Biochemist: Which surface does this minibinder cover on its target, a DUF2147 domain-containing protein from Fibrisoma?

Target: MMKIGMLRVLFLCGWSLWGWATGDGNQIVGQWYSEDRNQKYEVFQSGATYSARLIWMAEPNHPDGSPKLDENNPDPAKRRQPLVGMTVFWGLTYRNGSWVNGKTYSPRQGRTADCSVRLRSNNELELTGSVGFVKRSRIWKRA

Starting binder: MIAELREELARNPPQFFNFEEFREIMEKILELLEKLEENGGNDEELEEELERQLRILERKASRFLRDMFGDDDEEEEEEEQ

This is the structural model for those sequences.
């Protein structure tokens, strides 16, 4: 009834079926801009999964010339690493036209959420982050 | 089934949710789900409490995702309950 639909969606959509990606899992491989074009990402296949790294920022340094760092990272050993080069999402598996079961990391928060990807068109990648049944999305544009 | 959902949540705890706030509310939700399963899902007070906890969870998760993606810097409001 009222709660069953929400709870059953989580169960049924979780990881009940894992199918081999056939054909076009590599459609997201390549370079992508953030929607405001201030950042560029490289999406690549790593083993059986897909990942993305930040390869360019329009403003990689602070006004004083020092580089922007991953300073909110929960691992103290990583807090002095530049943002350029960091992994943005990882672990996505291609399944039935979507890339699912991945993780995405925000250096602004120093936090990770679940994520999935779909192509809205050949040139628009939708990255969706989630916590439980709550979702929020961003659009990347093919470079 | 509630029991199947409970097993799924127990088998795959949120590994990156070391936030006490999310952990506590998830534990309460699981407790409510267990109580509802024990009485066959026929307790309006438990259902109302579960809905309240889910609404609180949704608000907290929404704020977390907004902050994660770096948007909505000004109009952020208050959460109640």
């Amino acid at each position: 009834m009222m709660k069953i639909g929400m709870l059953r969606v989580l169960f049924l959509c979780g990881w009940s079926l894992w199918g081999w990606a056939t054909g076009d899992g590599n459609q997201i491989v390549g370079q992508w801009y953030s929607e405001d074009r201030n950042q560029k990402y490289e999406v690549f296949q790593s083993g059986a999964t897909y990942s993305a790294r930040l390869i360019w920022m329009a403003e990689p340094n602070h006004p004083d010339g020092s580089p922007k760092l991953d300073e909110n990272n929960p691992d103290p050993a990583k807090r002095r690493q530049p943002l350029v080069g960091m992994t943005v999402f990882w672990g996505l598996t291609y399944r039935n036209g979507s890339w699912v079961n991945g993780k995405t990391y925000s250096p602004r928060q120093g936090r990770t959420a679940d994520c999935s990807v779909r192509l809205r068109s050949n040139n628009e990648l939708e990255l969706t982050g989630s916590v439980g049944f709550v979702k929020r999305s961003r659009i990347w544009k093919r470079a | 089934m509630i029991a199947e959902l409970r097993e799924e949540l127990a088998r795959n705890p949120p590994q990156f949710f070391n936030f006490e706030e999310f952990r506590e509310i998830m534990e309460k939700i699981l407790e409510l789900l267990e109580k509802l399963e024990e009485n066959g899902g026929n307790d309006e007070e438990l259902e109302e409490e579960l809905e309240r906890q889910l609404r609180i969870l949704e608000r907290k998760a929404s704020r977390f995702l907004r902050d994660m993606f770096g948007d909505d810097d000004e109009e952020e409001e208050e959460e109640e309950q």

Structural biologist: Mainly strands and their connecting loops. The binder's third helix lays F64, L65, M68 and F69 across them, between the target's R111 and R136, beside a hydrophobic patch of V131, F133 and V134. Residues numbered above 100 are always the target's. All structures and binding effects here are computed predictions, not measurements.

Biochemist: What's the predicted binding outcome of E8K+D67A?

Structural biologist: No meaningful shift, so the parent, our best design so far, stays. K8 reaches F133 and A67 rests against Q109, which D67 only grazes. New contacts elsewhere, including an E21–R111 salt bridge, bring no net benefit.

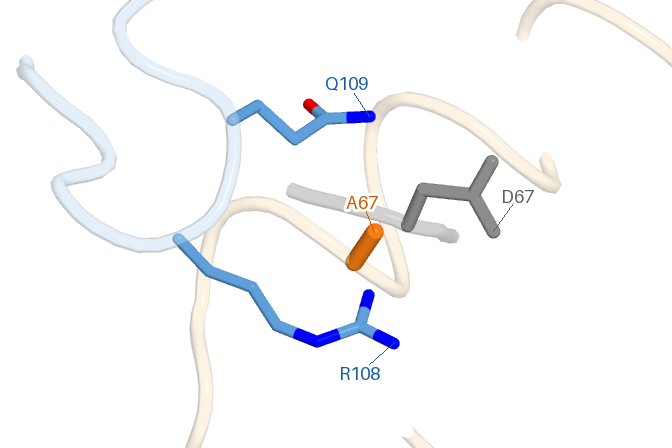
D67A beside target R108 and Q109, with the old side chain gray, the new one orange and target residues blue. Only one of the repeated predictions is pictured each time, with dashes for its possible hydrogen bonds; the text goes by what most predictions agree on, which may be fewer bonds.

Biochemist: Would you expect F22L+F69Y to help the binder engage?

Structural biologist: No, it should hinder engagement, and the variant cannot be placed reliably. F22 only brushes V131, whereas F69 lies against G129 and R136 through R138. An added hydroxyl may fit poorly there, but either mutation could be responsible.

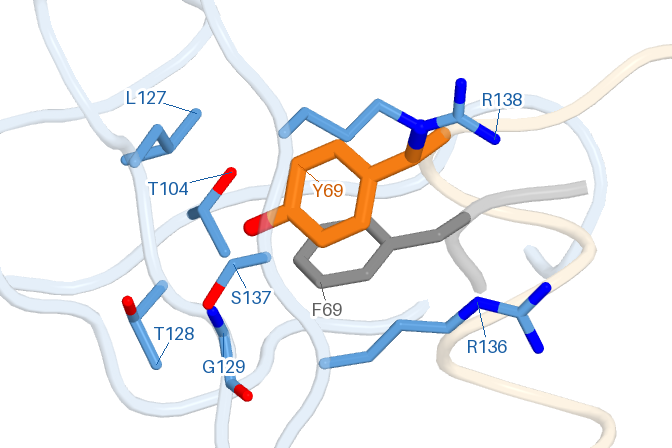
F69Y among target residues including G129, R136 and R138.

Biochemist: Describe the predicted binding consequence of M1Q+F17V.

Structural biologist: None. Position 1 stays off the target, and V17 merely skims G110, where F17 has no lasting contact.

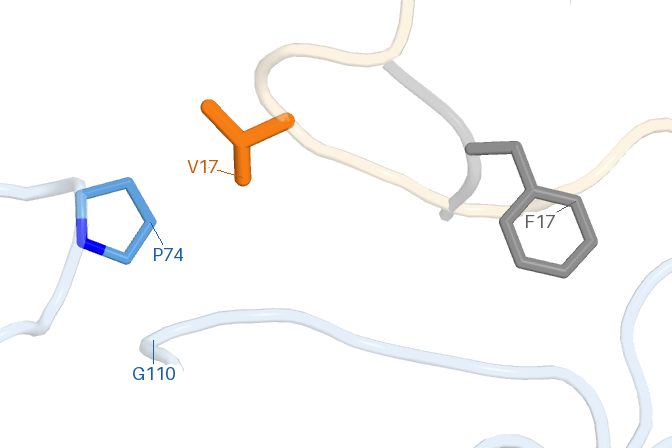
F17V near target P74 and G110, with the old binder overlaid on the new pose.

Biochemist: Does L5Y+E51I weaken or strengthen the modelled grip?

Structural biologist: Neither. Both positions remain outside the interface, and a new contact between binder Q15 and T112 makes little difference.

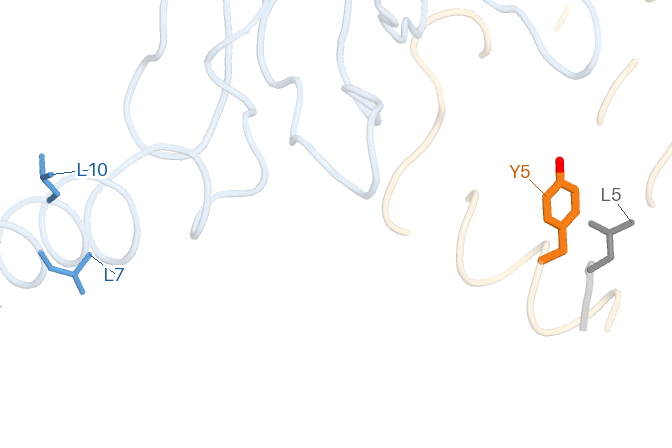
L5Y with target L7 and L10.

Biochemist: Does M68F+E76V make the predicted association less stable?

Structural biologist: No, more stable, and this becomes the parent. F68 keeps methionine's backbone hydrogen bond to S106 and its packing against S106 and R111 through A113, while adding T104, Y105 and Q109. The broad ring probably fills this site better. Position 76 stays unengaged, although its contribution isn't separated out.

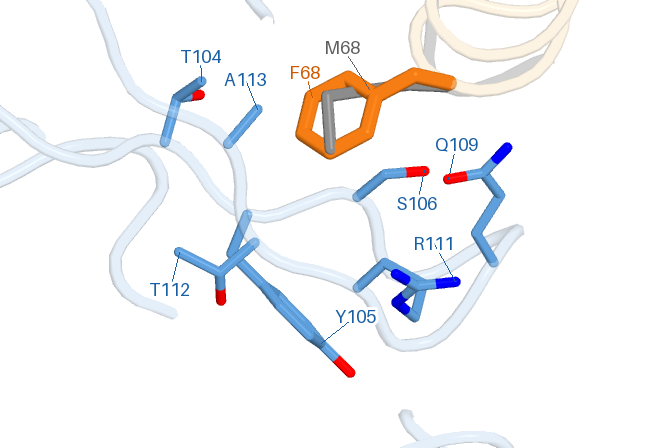
M68F against target T104, Y105, S106, Q109 and R111 through A113.

Biochemist: What's the predicted outcome of A61W+R66K?

Structural biologist: A large reduction, with no dependable pose. A61 sits against V131 and V134, where tryptophan plausibly has no room. Lysine keeps the positive charge that R66 holds near R136, so I suspect the bulk more.

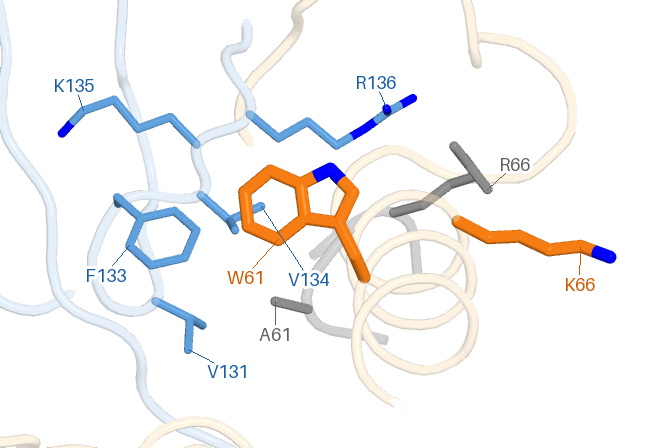
A61W+R66K near target V131, V134 and R136, with the variant overlaid on the earlier pose.

Biochemist: Would you expect F68L+F69Y to help engagement?

Structural biologist: No, it should hinder it severely, and the placement becomes uncertain. Leucine gives up the ring spanning T104 to A113, while tyrosine adds a hydroxyl near G129 and R138. F69Y has now featured in two setbacks, though never alone.

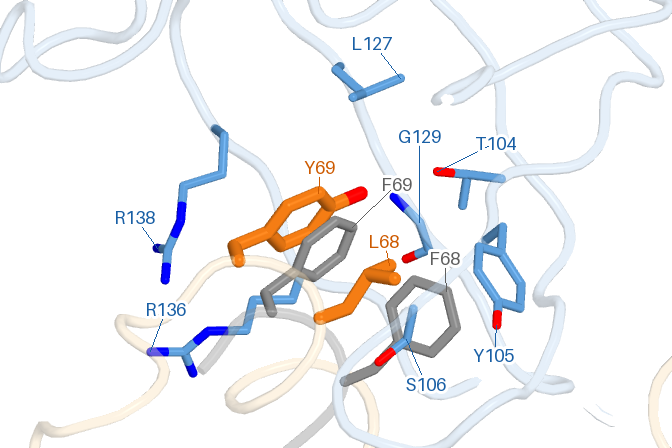
F68L+F69Y with target T104 through S106, G129, R136 and R138.

Biochemist: What should E8W+F19Y do to binding?

Structural biologist: Improve. Both mutations carry forward, and the pose shifts. Position 8 trades F133 for G132 and a hydrogen bond to D114, while position 19 releases R111 and V131, and binder F16 leaves V131 through F133. Binder R11 gains a salt bridge with D114, and N12 hydrogen-bonds to K103 and D114. These polar links may outweigh the lost packing.

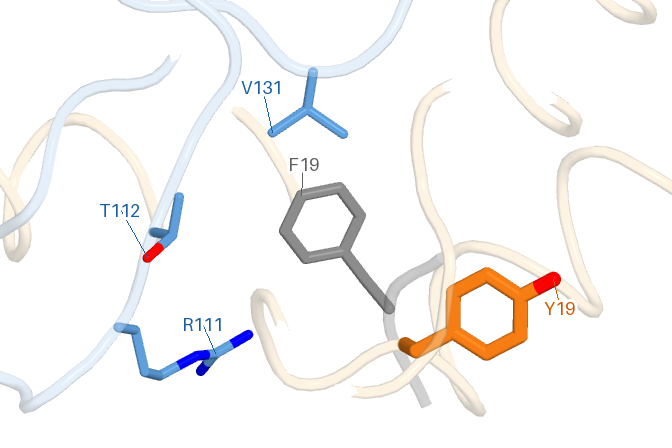
F19Y near target R111, T112 and V131.

Biochemist: Does I56R+S62A weaken or strengthen the predicted grip?

Structural biologist: Neither, it's essentially unchanged. Position 56 stays clear of the target, and position 62 just grazes V134 with or without its hydroxyl.

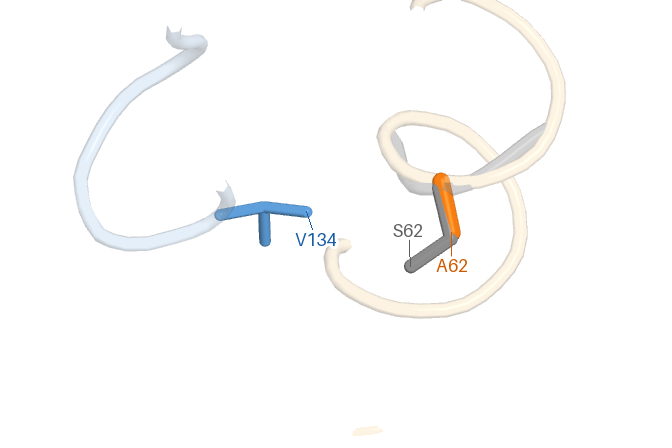
S62A beside target V134.

Biochemist: Does N12Y+F22M destabilize the modelled association?

Structural biologist: Yes, it becomes less stable. Yet Y12 keeps the hydrogen bonds to K103 and D114, M22 touches V131 as F22 does, and Y19 gains V131. The contacts don't explain the decline.

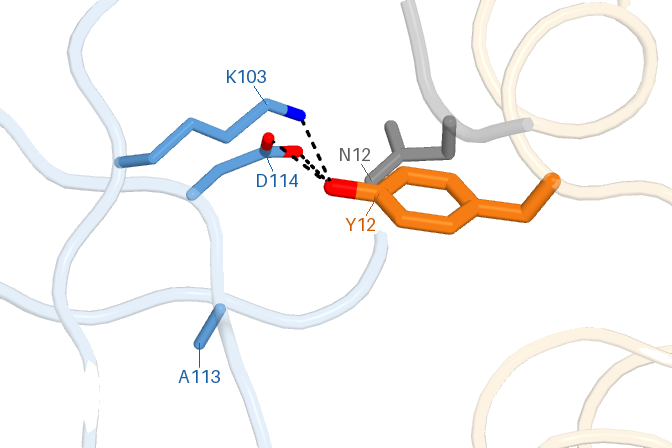
N12Y near target K103, A113 and D114.

Biochemist: What outcome is predicted for F68Y+D71I?

Structural biologist: A large reduction, with no trustworthy placement. Isoleucine removes the carboxylate with which D71 bridges R136 and R138, and tyrosine adds a hydroxyl to F68's close-fitting site. Either could be costly.

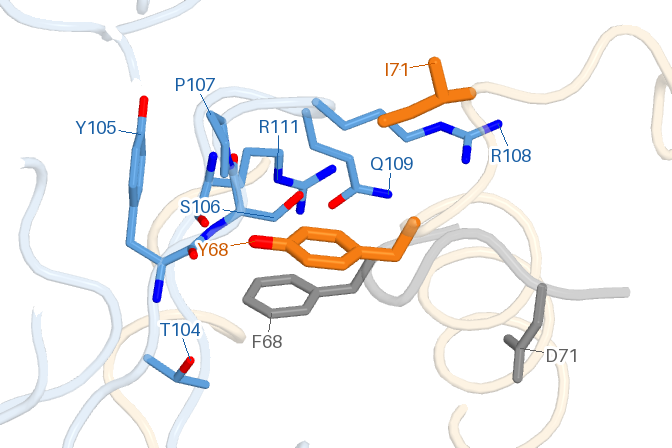
F68Y+D71I with target T104 through Q109 and R111, the variant overlaid on the earlier pose.

Biochemist: Would you expect L9F+F17A to help engagement?

Structural biologist: Yes, it should help, and it becomes the parent. Position 9 has no persistent contact before or after, A17 gives up F17's contact with T112, and W8 loses its hydrogen bond to D114. The first helix may settle differently, but the contacts offer no explanation.

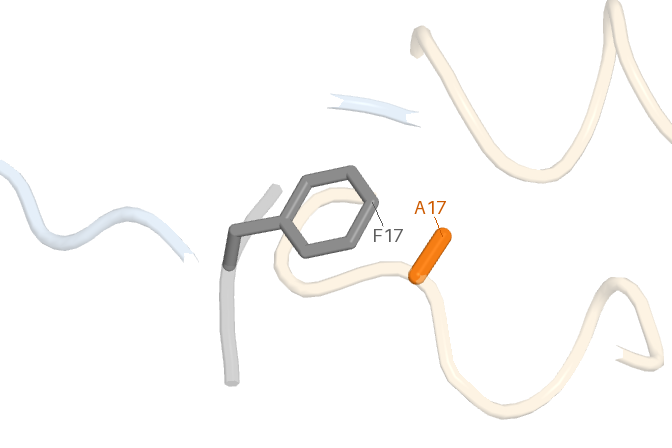
F17A, with the old binder overlaid on the new pose and no target residue close enough to show.

Biochemist: Describe the expected effect of N12Y+L54F briefly.

Structural biologist: Steep decline. N12 is unengaged in this parent, and Y12 only brushes G132. F54 meets F133 as leucine does, while binder M26 loses V131. The larger residue at 54 might disturb helix packing, but that isn't isolated.

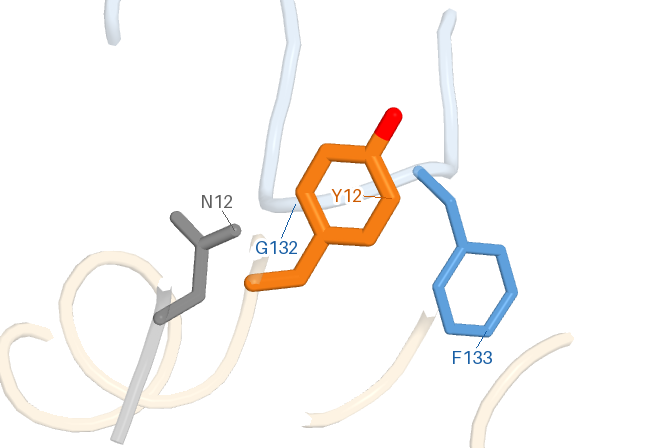
N12Y near target G132 and F133, with the old binder overlaid on the new pose.

Biochemist: Does N12Y+I25T weaken or strengthen the computed grip?

Structural biologist: Weakens it. Neither position holds the target before or after. Binder F16 gains V131 and G132, but M26 loses V131, and L54 and L57 leave F133. Perhaps the smaller, polar threonine loosens the binder's own packing.

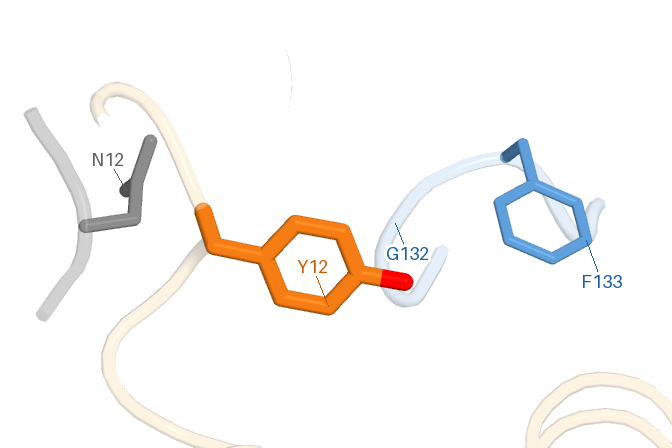
N12Y with target G132 and F133, the old binder overlaid on the new pose.

Biochemist: Does N12Y+E20D make the predicted association less stable?

Structural biologist: No, stability is about the same. Y12 skims N101 and D114, and position 20 stays acidic and unengaged. So tyrosine at 12 needn't be harmful.

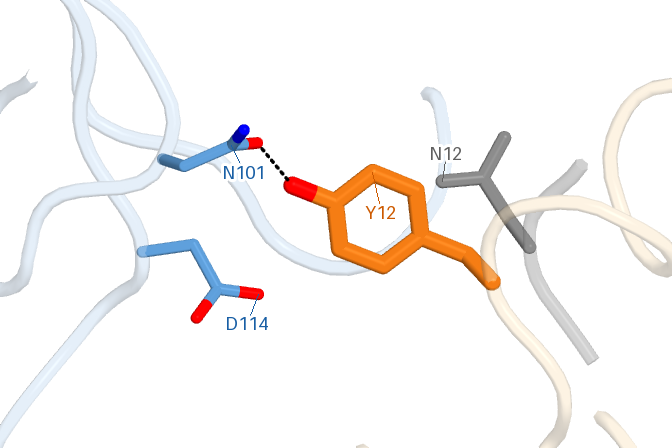
N12Y near target N101 and D114.

Biochemist: What's the predicted outcome of N12Y+P13A+M26A?

Structural biologist: An improvement, and all three carry forward. Previously unengaged position 12 now lies against G132 and F133, Q15 reaches G132, and F16 covers V131 and G132. Position 26 releases V131, L54 and L57 leave F133, and E58 leaves V134. Position 13 touches nothing on the target, but removing proline and trimming M26 may let the first helix take over this loop. No single mutation earns the credit.

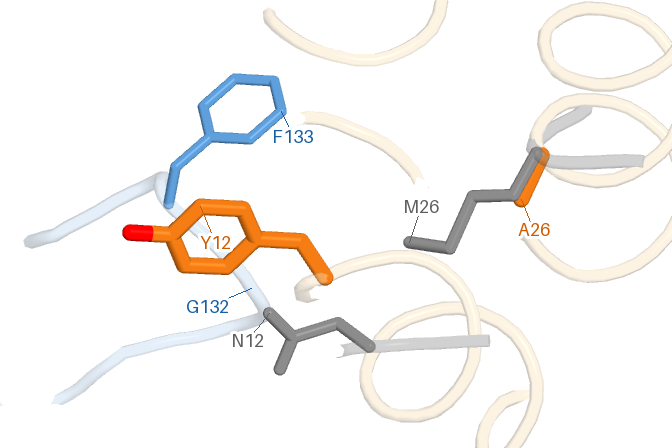
N12Y+M26A with target G132 and F133, the old binder overlaid on the new pose.

Biochemist: Would you expect N39T+S62A to help engagement?

Structural biologist: No, it seems unaffected. Position 39 remains off the interface, and A62, like serine, only brushes V134.

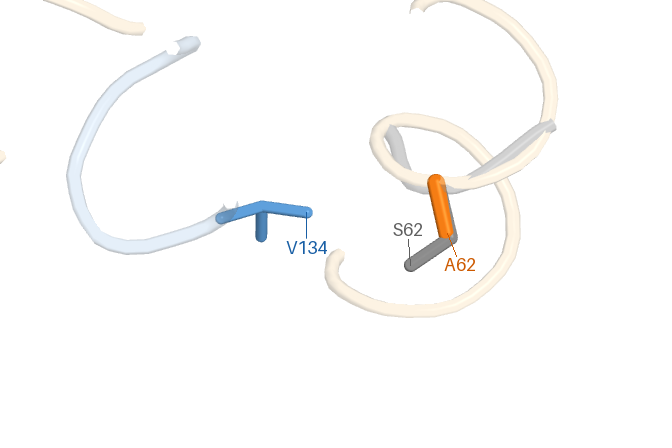
S62A next to target V134.

Biochemist: Which design comes out best overall?

Structural biologist: The one combining M68F+E76V, E8W+F19Y, L9F+F17A and N12Y+P13A+M26A. It is predicted to be far better than the start, with a confidently modelled interface.

Final binder: MIAELREWFARYAPQFANYEEFREIAEKILELLEKLEENGGNDEELEEELERQLRILERKASRFLRDFFGDDDEEVEEEEQ

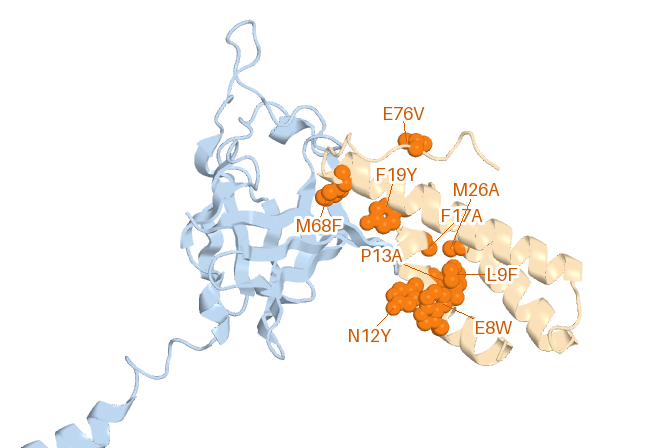
The whole final complex, with the target pale blue, the binder pale orange and side chains differing from the start as orange spheres.

Biochemist: What does this target want from a binder?

Structural biologist: The predictions favor a hydrophobic third helix on the strands: small A61 against V131 and V134, F64 by Q109 and R111, L65 along G129 to R136, and phenylalanines at 68 and 69. They also favor aromatic cover for V131 through V134, supplied in the final model by W8, F9, Y12, F16, Y19 and F22, though Y12's value depends on its context. Acidic residues suit the flanking arginines, with E21 meeting R111, D71 meeting R136 and R138, and E74 meeting R136.

The predictions argue against bulk at 54 or 61, leucine or tyrosine at 68, tyrosine at 69, threonine at 25, replacing F22 and losing the charge at 71. Each warning comes from combined mutations, so the individual blame remains an inference.